# Minibinder variants against a DivIVA domain-containing protein

The target was a DivIVA domain-containing protein from Halobacteria.

Target sequence: MGRTNPTYRGFLDGYEGEFDDYRRALRRRHQADFDRLFDGARAFADAAGYANHLDRDTLVLVSMLLAHEERLREQSDEIARLRAAVEAGDEAPDSVADERRTDGAQ

Starting binder: SPILIVSEKEKKRVKKKFIEYTNIIIDSESSLKEKAKAMKKFAKVFDKYKGNPELKKTALFNLVFIRAVLHQ

The predicted pose of the binder on its target:
């Protein structure tokens, strides 16, 4: 019997609304950051509703931190992928990639 | 400990301080010294008003937001 808490999603909407004046005071690019942070928090709403041992204000913040950690991991993966693509492009057929391994001391 | 009672006018003023310090901290044009000073001021205001649940919520949200912006 899983417990879904639809009222937590309503709480999260209300929580975001309490910061309307705050959001309006941000520069435009940071308004986008604000919106993405709350969108990320919504992605964890089911887990937050299940973890009812914490108060709801704390659950909002934990959800934001989890969404941000997920974004950091995704960005790290994308950076690694882009670096590999750049390295592959730099190894065009006309170039010589004669690299010697560095011996490690024991 | 009892809840700290704060008038609506004073709450608006304190929230504006949190916003003001947050904007300094997240602004790429702010020096490290300016950011450190703003963080110290933020902490002093938080310490003074954390007994009020609404202002505590506002302050804690700002800290999470600062972290999210600085680590993007």
């Amino acid at each position: 019997m899983g417990r879904t808490n639809p009222t937590y999603r309503g709480f999260l909407d209300g929580y975001e609304g309490e910061f309307d004046d705050y959001r309006r005071a941000l520069r435009r690019r940071h308004q986008a950051d604000f919106d993405r942070l709350f969108d990320g928090a919504r992605a964890f709403a089911d887990a937050a509703g299940y973890a009812n041992h914490l108060d709801r204000d704390t659950l909002v913040l934990v959800s934001m931190l989890l969404a941000h950690e997920e974004r950091l991991r995704e960005q790290s993966d994308e950076i690694a992928r882009l670096r590999a693509a750049v390295e592959a492009g730099d190894e065009a057929p006309d170039s010589v990639a004669d690299e010697r391994r560095t011996d490690g001391a024991q | 400990s009892p809840i700290l009672i704060v008038s609506e006018k004073e709450k608006k003023r304190v929230k504006k301080k949190f916003i003001e310090y947050t904007n300094i901290i997240i602004d790429s044009e702010s020096s490290l010294k300016e950011k450190a000073k703003a963080m110290k001021k933020f902490a002093k205001v938080f310490d003074k008003y954390k007994g009020n649940p609404e202002l505590k919520k506002t302050a804690l949200f700002n800290l999470v937001f600062i972290r999210a912006v600085l680590h993007q």

All structures and effects on binding were computed, and none has been tested experimentally.

## Trial 1

In the binder's third helix, K57 lay against target Y15 and formed salt bridges with E18 and D57. Substituting K to Q at position 57 yielded a looser predicted binder. The variant could not be placed reliably, perhaps because neutral glutamine cannot form those salt bridges.

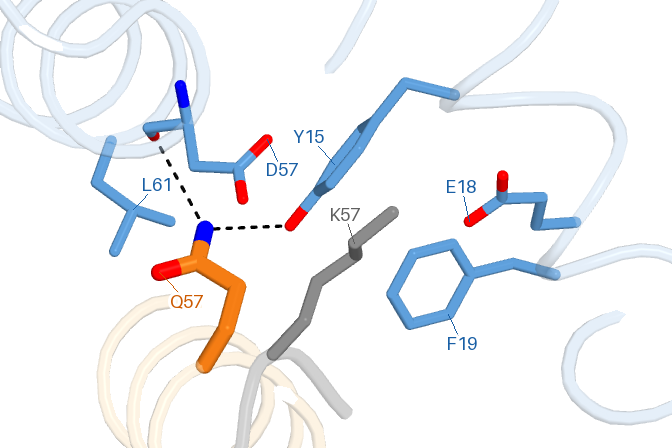
K to Q at position 57, with the old side chain gray, the new one orange, and target Y15, E18, F19, D57 and L61 blue. Dashes in these pictures mark polar contacts in a single prediction; only those that persist from model to model count as bonds in the text.

## Trial 2

I to Y at position 26 replaced a first-helix residue that rested on target H30. Predicted affinity declined. No dependable binding arrangement emerged, and the ring may have been too bulky there.

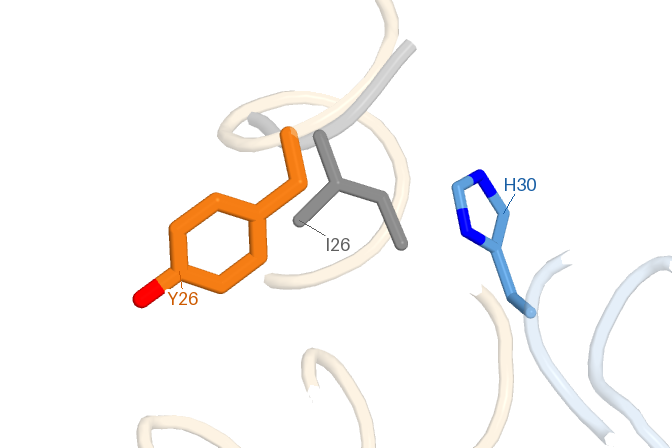
I to Y at position 26, overlaid on the earlier pose beside target H30.

## Trial 3

S to M at position 28 changed a loop residue that only grazed target R29. It was probably neutral in the model, and was not kept. Methionine remained just as peripheral, although binder H71 gained contact with target L72.

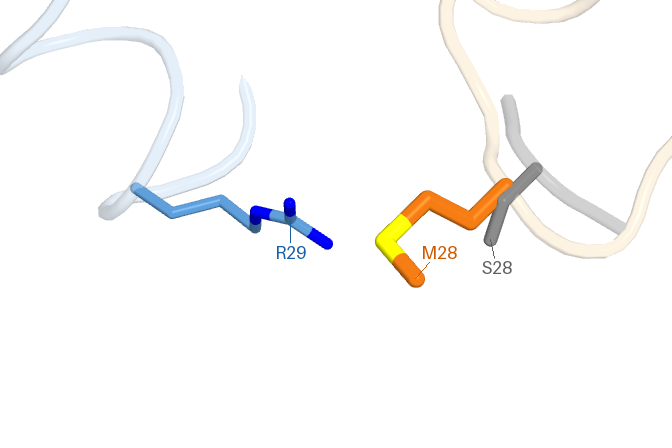
S to M at position 28, beside target R29.

## Trial 4

Binder R67, in the third helix, formed a salt bridge with target E69. When R to Y at position 67 was introduced, the modeled complex was tighter, and this became the current lead. Tyrosine hydrogen-bonded to target E69 and lay against L65 and H68, while binder H71 gained a backbone hydrogen bond to target H68. The ring probably added packing while preserving a polar link.

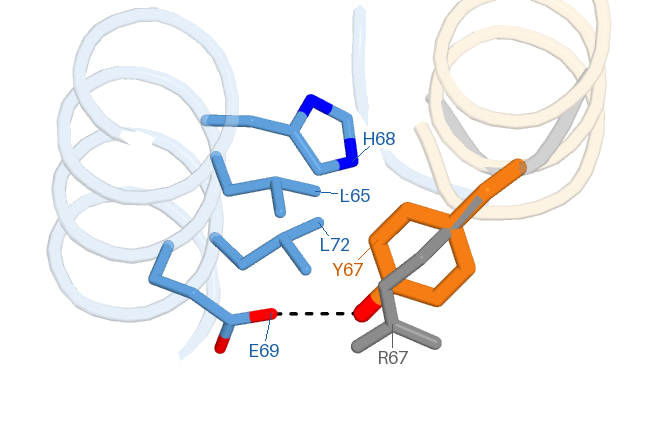
R to Y at position 67, with target L65, H68, E69 and L72.

## Trial 5

Binder F65, also in the third helix, sat against target Y22, L26, D33 and F34. Under F to L at position 65, predicted affinity moved downward. Leucine kept target Y22 and L26 and reached L37 but lost D33 and F34, suggesting a poorer fit in this setting.

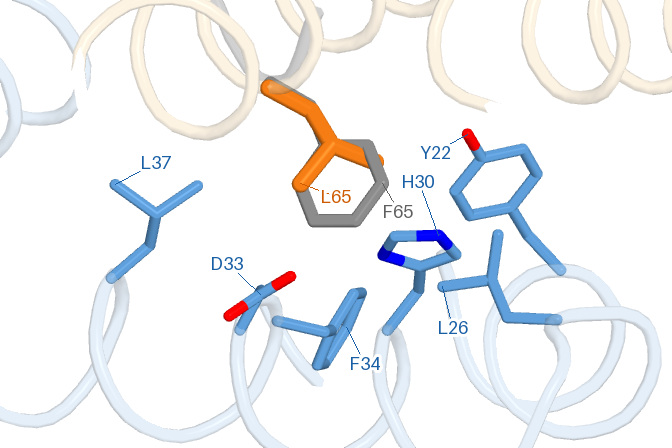
F to L at position 65, with target Y22, L26, H30, D33, F34 and L37.

## Trial 6

K to R at position 57 and F to L at position 65 altered the salt-bridge partner of target E18 and D57 and the ring beside target F34. Together they yielded a looser predicted binder than the current lead. Its placement was uncertain, and because leucine alone had already cost something, arginine's share was unclear.

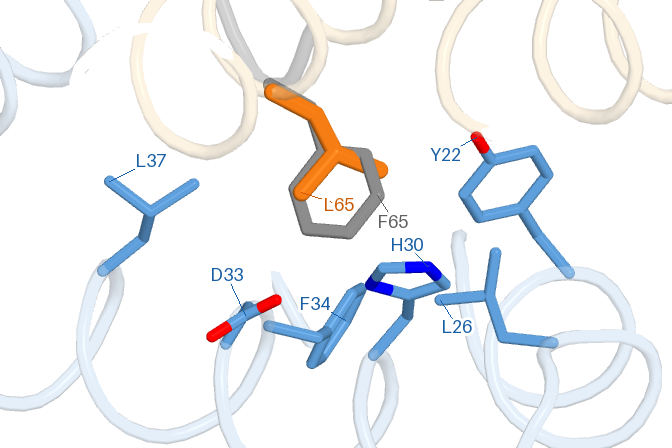
F to L at position 65, near target Y22, L26, F34 and L37.

## Trial 7

F to K at position 61 came with V to L at position 64. Binder F61 nestled among target F19, Y22, F34, F38, L61 and M64, while binder V64 met target L61, M64 and L65. Predicted affinity declined sharply, with no credible docking. Burying a charge among hydrophobic residues was a plausible cause, though leucine may have contributed.

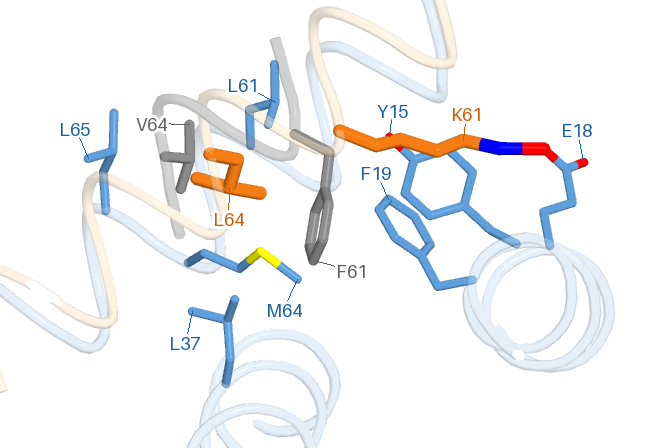
F to K at position 61 and V to L at position 64, near target F19, L61, M64 and L65.

## Trial 8

F to L at position 61 removed the ring from that same hydrophobic pocket, with no accompanying substitution. By prediction, this was probably a far worse binder. Its position on the target was unresolved, but the result suggested that hydrophobicity alone was insufficient here.

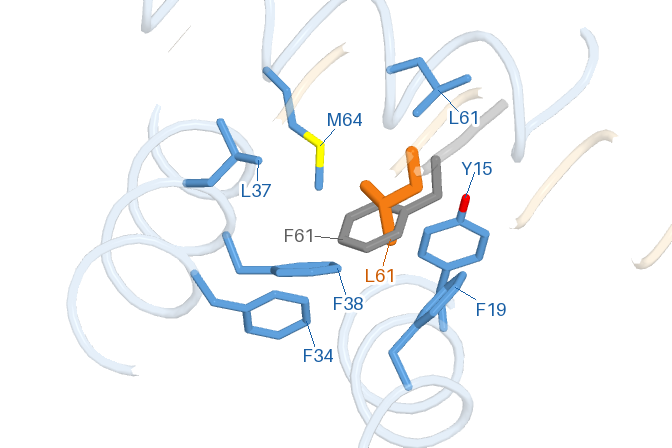
F to L at position 61, near target F19, F34, F38 and M64.

## Trial 9

K to Y at position 57 replaced the lysine bridging target E18 and D57, and Y to R at position 67 replaced the ring on target L65 and H68. With both introduced, the modeled complex was much weaker and had no reliable geometry. Each position had fared worse without its lysine or tyrosine, so both probably contributed.

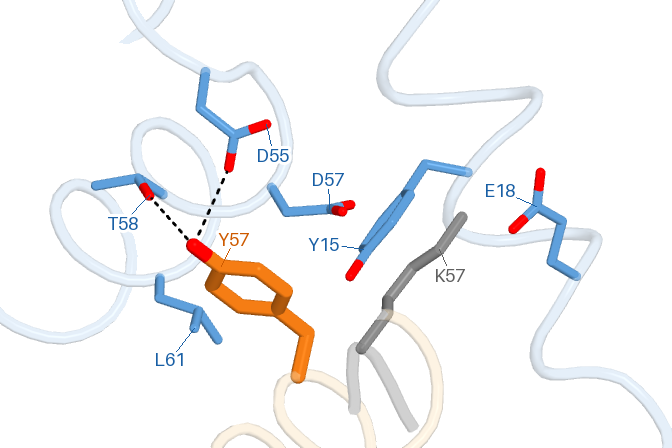
K to Y at position 57, near target Y15, E18, D57 and L61.

## Trial 10

Binder K9, in the first helix, made no consistent contact with the target. Under K to E at position 9, predicted affinity did not move appreciably, and the current lead stayed. Glutamate found no partner either, which probably explained why reversing the charge was tolerated.

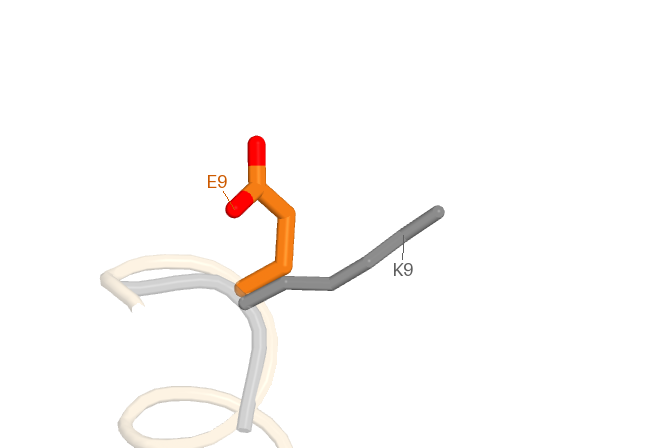
K to E at position 9, with no target residue near enough to draw.

## Trial 11

F to W at position 65 enlarged the ring touching target Y22, L26, D33 and F34. This yielded a far looser predicted binder. It could not be seated convincingly, suggesting too little room for tryptophan.

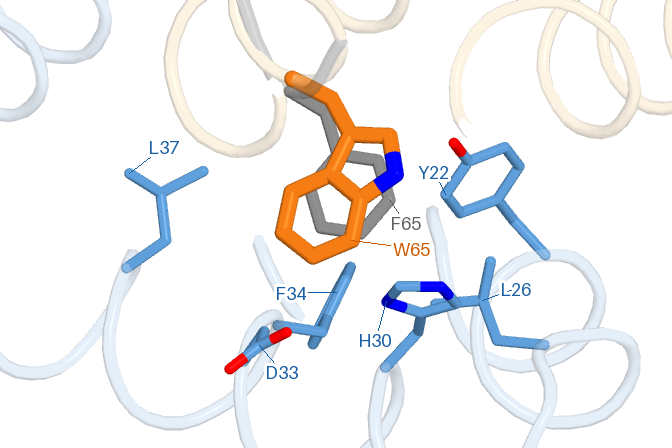
F to W at position 65, near target Y22, L26, D33 and F34.

## Trial 12

Binder A68, late in the third helix, tucked against target L37 and H68. For the variant with A to Y at position 68, predicted affinity declined. The binding mode was uncertain, and tyrosine probably fitted poorly where the helices approached closely.

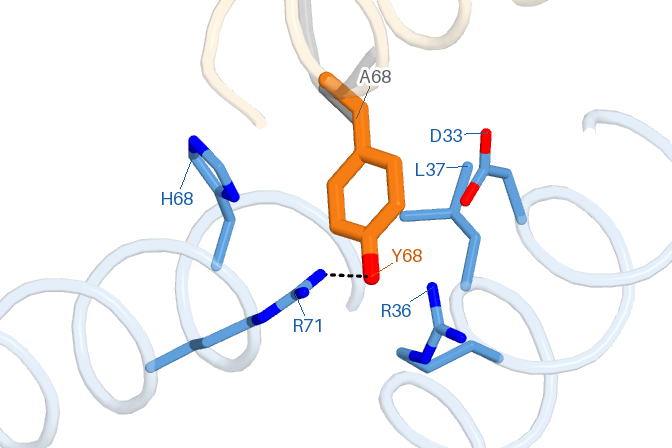
A to Y at position 68, with target D33, R36, L37, H68 and R71.

## Trial 13

N to S at position 62 came with F to L at position 65. Binder N62 both touched and hydrogen-bonded to target Y22, while binder F65 met target Y22, L26, D33 and F34. The prediction pointed to a far better binder, which became the current lead.

Serine kept the hydrogen bond, and leucine contacted target L26, D33 and L37. Binder T58 now reached target Y22, and binder L60 reached target L61. Because leucine alone had been unfavorable, the two smaller side chains may have let the helix settle better together. Serine was never tried alone.

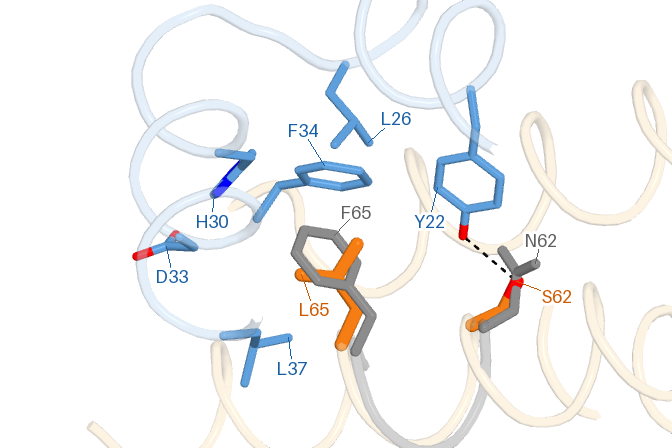
N to S at position 62 and F to L at position 65, near target Y22, L26, D33 and L37.

## Trial 14

Binder Y67 lay on target L65 and H68 and hydrogen-bonded to E69. When Y to R at position 67 was introduced, the modeled complex was weaker. Arginine restored the salt bridge to target E69 but lost the packing, which apparently mattered more.

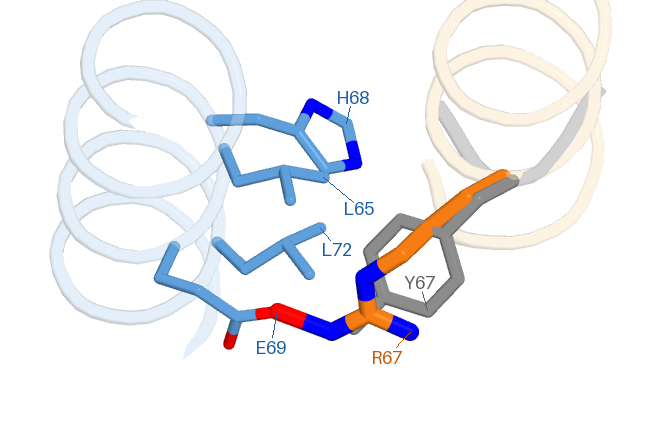
Y to R at position 67, with target L65, H68, E69 and L72.

## Trial 15

Binder A68 touched target L37 and H68, with a backbone hydrogen bond to the latter. Under A to W at position 68, predicted affinity moved downward. Tryptophan kept those contacts and added target D33, R36, A67 and R71, but binder F61 exchanged target L61 for L37. The bulk may have shifted the helix and disturbed its packing.

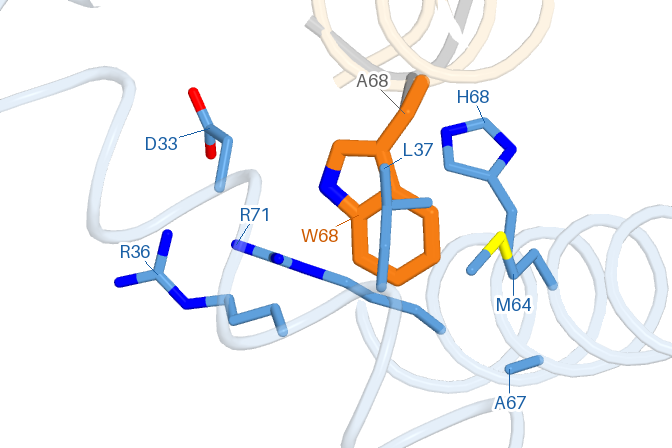
A to W at position 68, near target D33, R36, L37, A67, H68 and R71.

## Trial 16

F to S at position 61 and Y to H at position 67 replaced the ring in the target's hydrophobic pocket and the one against target L65 and H68. The pair yielded a far looser predicted binder with no trustworthy placement. Lost packing was plausible at either site, but the effects could not be separated.

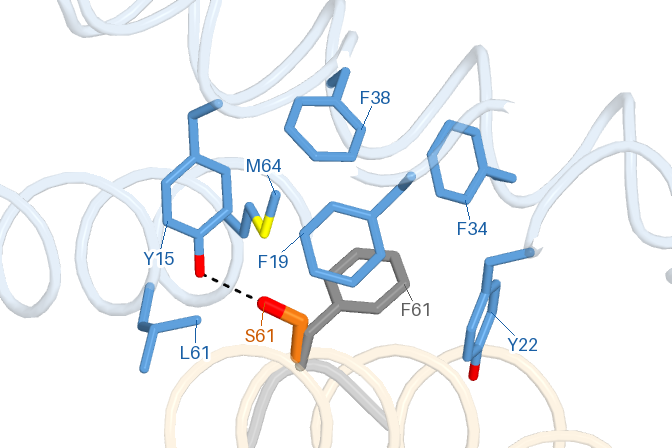
F to S at position 61, near target F19, Y22, F34, F38 and M64.

## Trial 17

F to Q at position 61 again replaced the pocket ring, while Q to S at position 72 changed the terminal residue, which only brushed target D33, R36, H68, R71 and L72. Predicted affinity held roughly steady, and neither substitution was kept.

Glutamine hydrogen-bonded to target Y15 and touched F19 and M64, while serine stayed marginal. Binder L65 gained target F34, and binder A68 lost target L37. The hydrogen bond may have offset lost packing, though the contacts did not fully explain this tolerance.

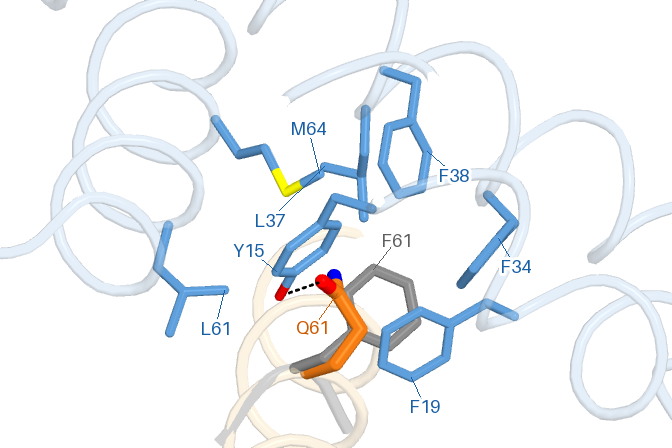
F to Q at position 61, near target Y15, F19, F34 and M64.

## Trial 18

H to T at position 71 changed the end of the third helix, where histidine touched target L72 and made a backbone hydrogen bond to H68. In the model this was probably a better binder, and it became the current lead. Threonine hydrogen-bonded to target H68 and gave up L72, so a compact polar side chain may have suited this edge.

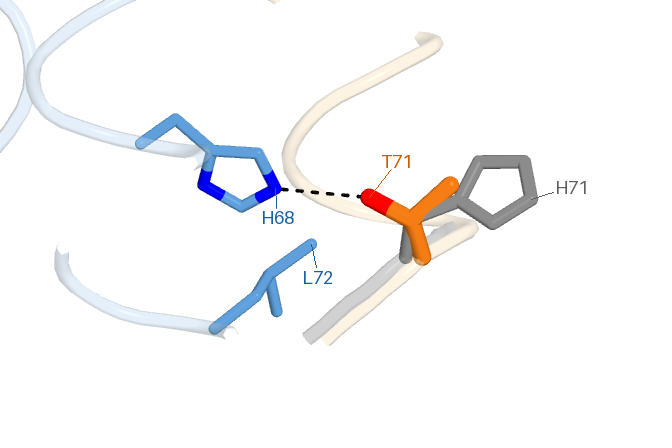
H to T at position 71, with target H68 and L72.

## Trial 19

Binder V69, in the third helix, rested against target D33. Under V to H at position 69, predicted affinity fell. Histidine hydrogen-bonded to target D33 and binder N23 gained target L26, but binder A68 lost target L37. The new bond apparently did not repay the disturbed packing.

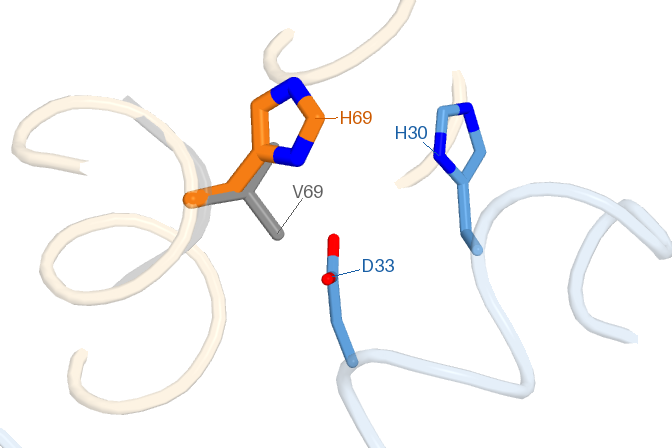
V to H at position 69, with target H30 and D33.

## What the predictions favor

The best design came from trial 18 and was predicted to bind far better than the start, with a confidently modeled interface. It carried N to S at position 62, F to L at position 65, R to Y at position 67 and H to T at position 71.

Final binder: SPILIVSEKEKKRVKKKFIEYTNIIIDSESSLKEKAKAMKKFAKVFDKYKGNPELKKTALFSLVLIYAVLTQ

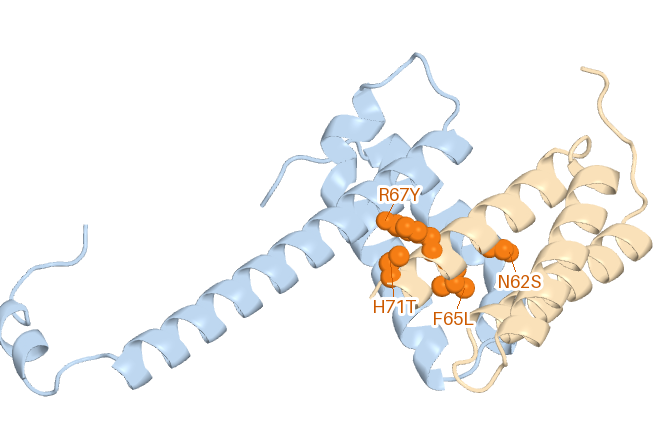
The final complex, with the target pale blue, the binder pale orange and side chains differing from the start as orange spheres.

The binder's third helix carried most of the interface. The predictions favored lysine at position 57 beside target E18 and D57, and phenylalanine at 61 in the pocket around target F19, F34 and F38. They preferred serine at 62 paired with leucine at 65, near target Y22 and L26. Farther along, they favored tyrosine at 67 for both packing and hydrogen bonding, small nonpolar residues at 68 and 69, and threonine at 71 facing target H68.

They disfavored large aromatics at binder positions 26 and 68, tryptophan at 65, arginine at 67, histidine at 69 and loss of the charge at 57. Replacing binder F61 was especially risky: only the variant with glutamine there, accompanied by serine at 72, held its predicted affinity.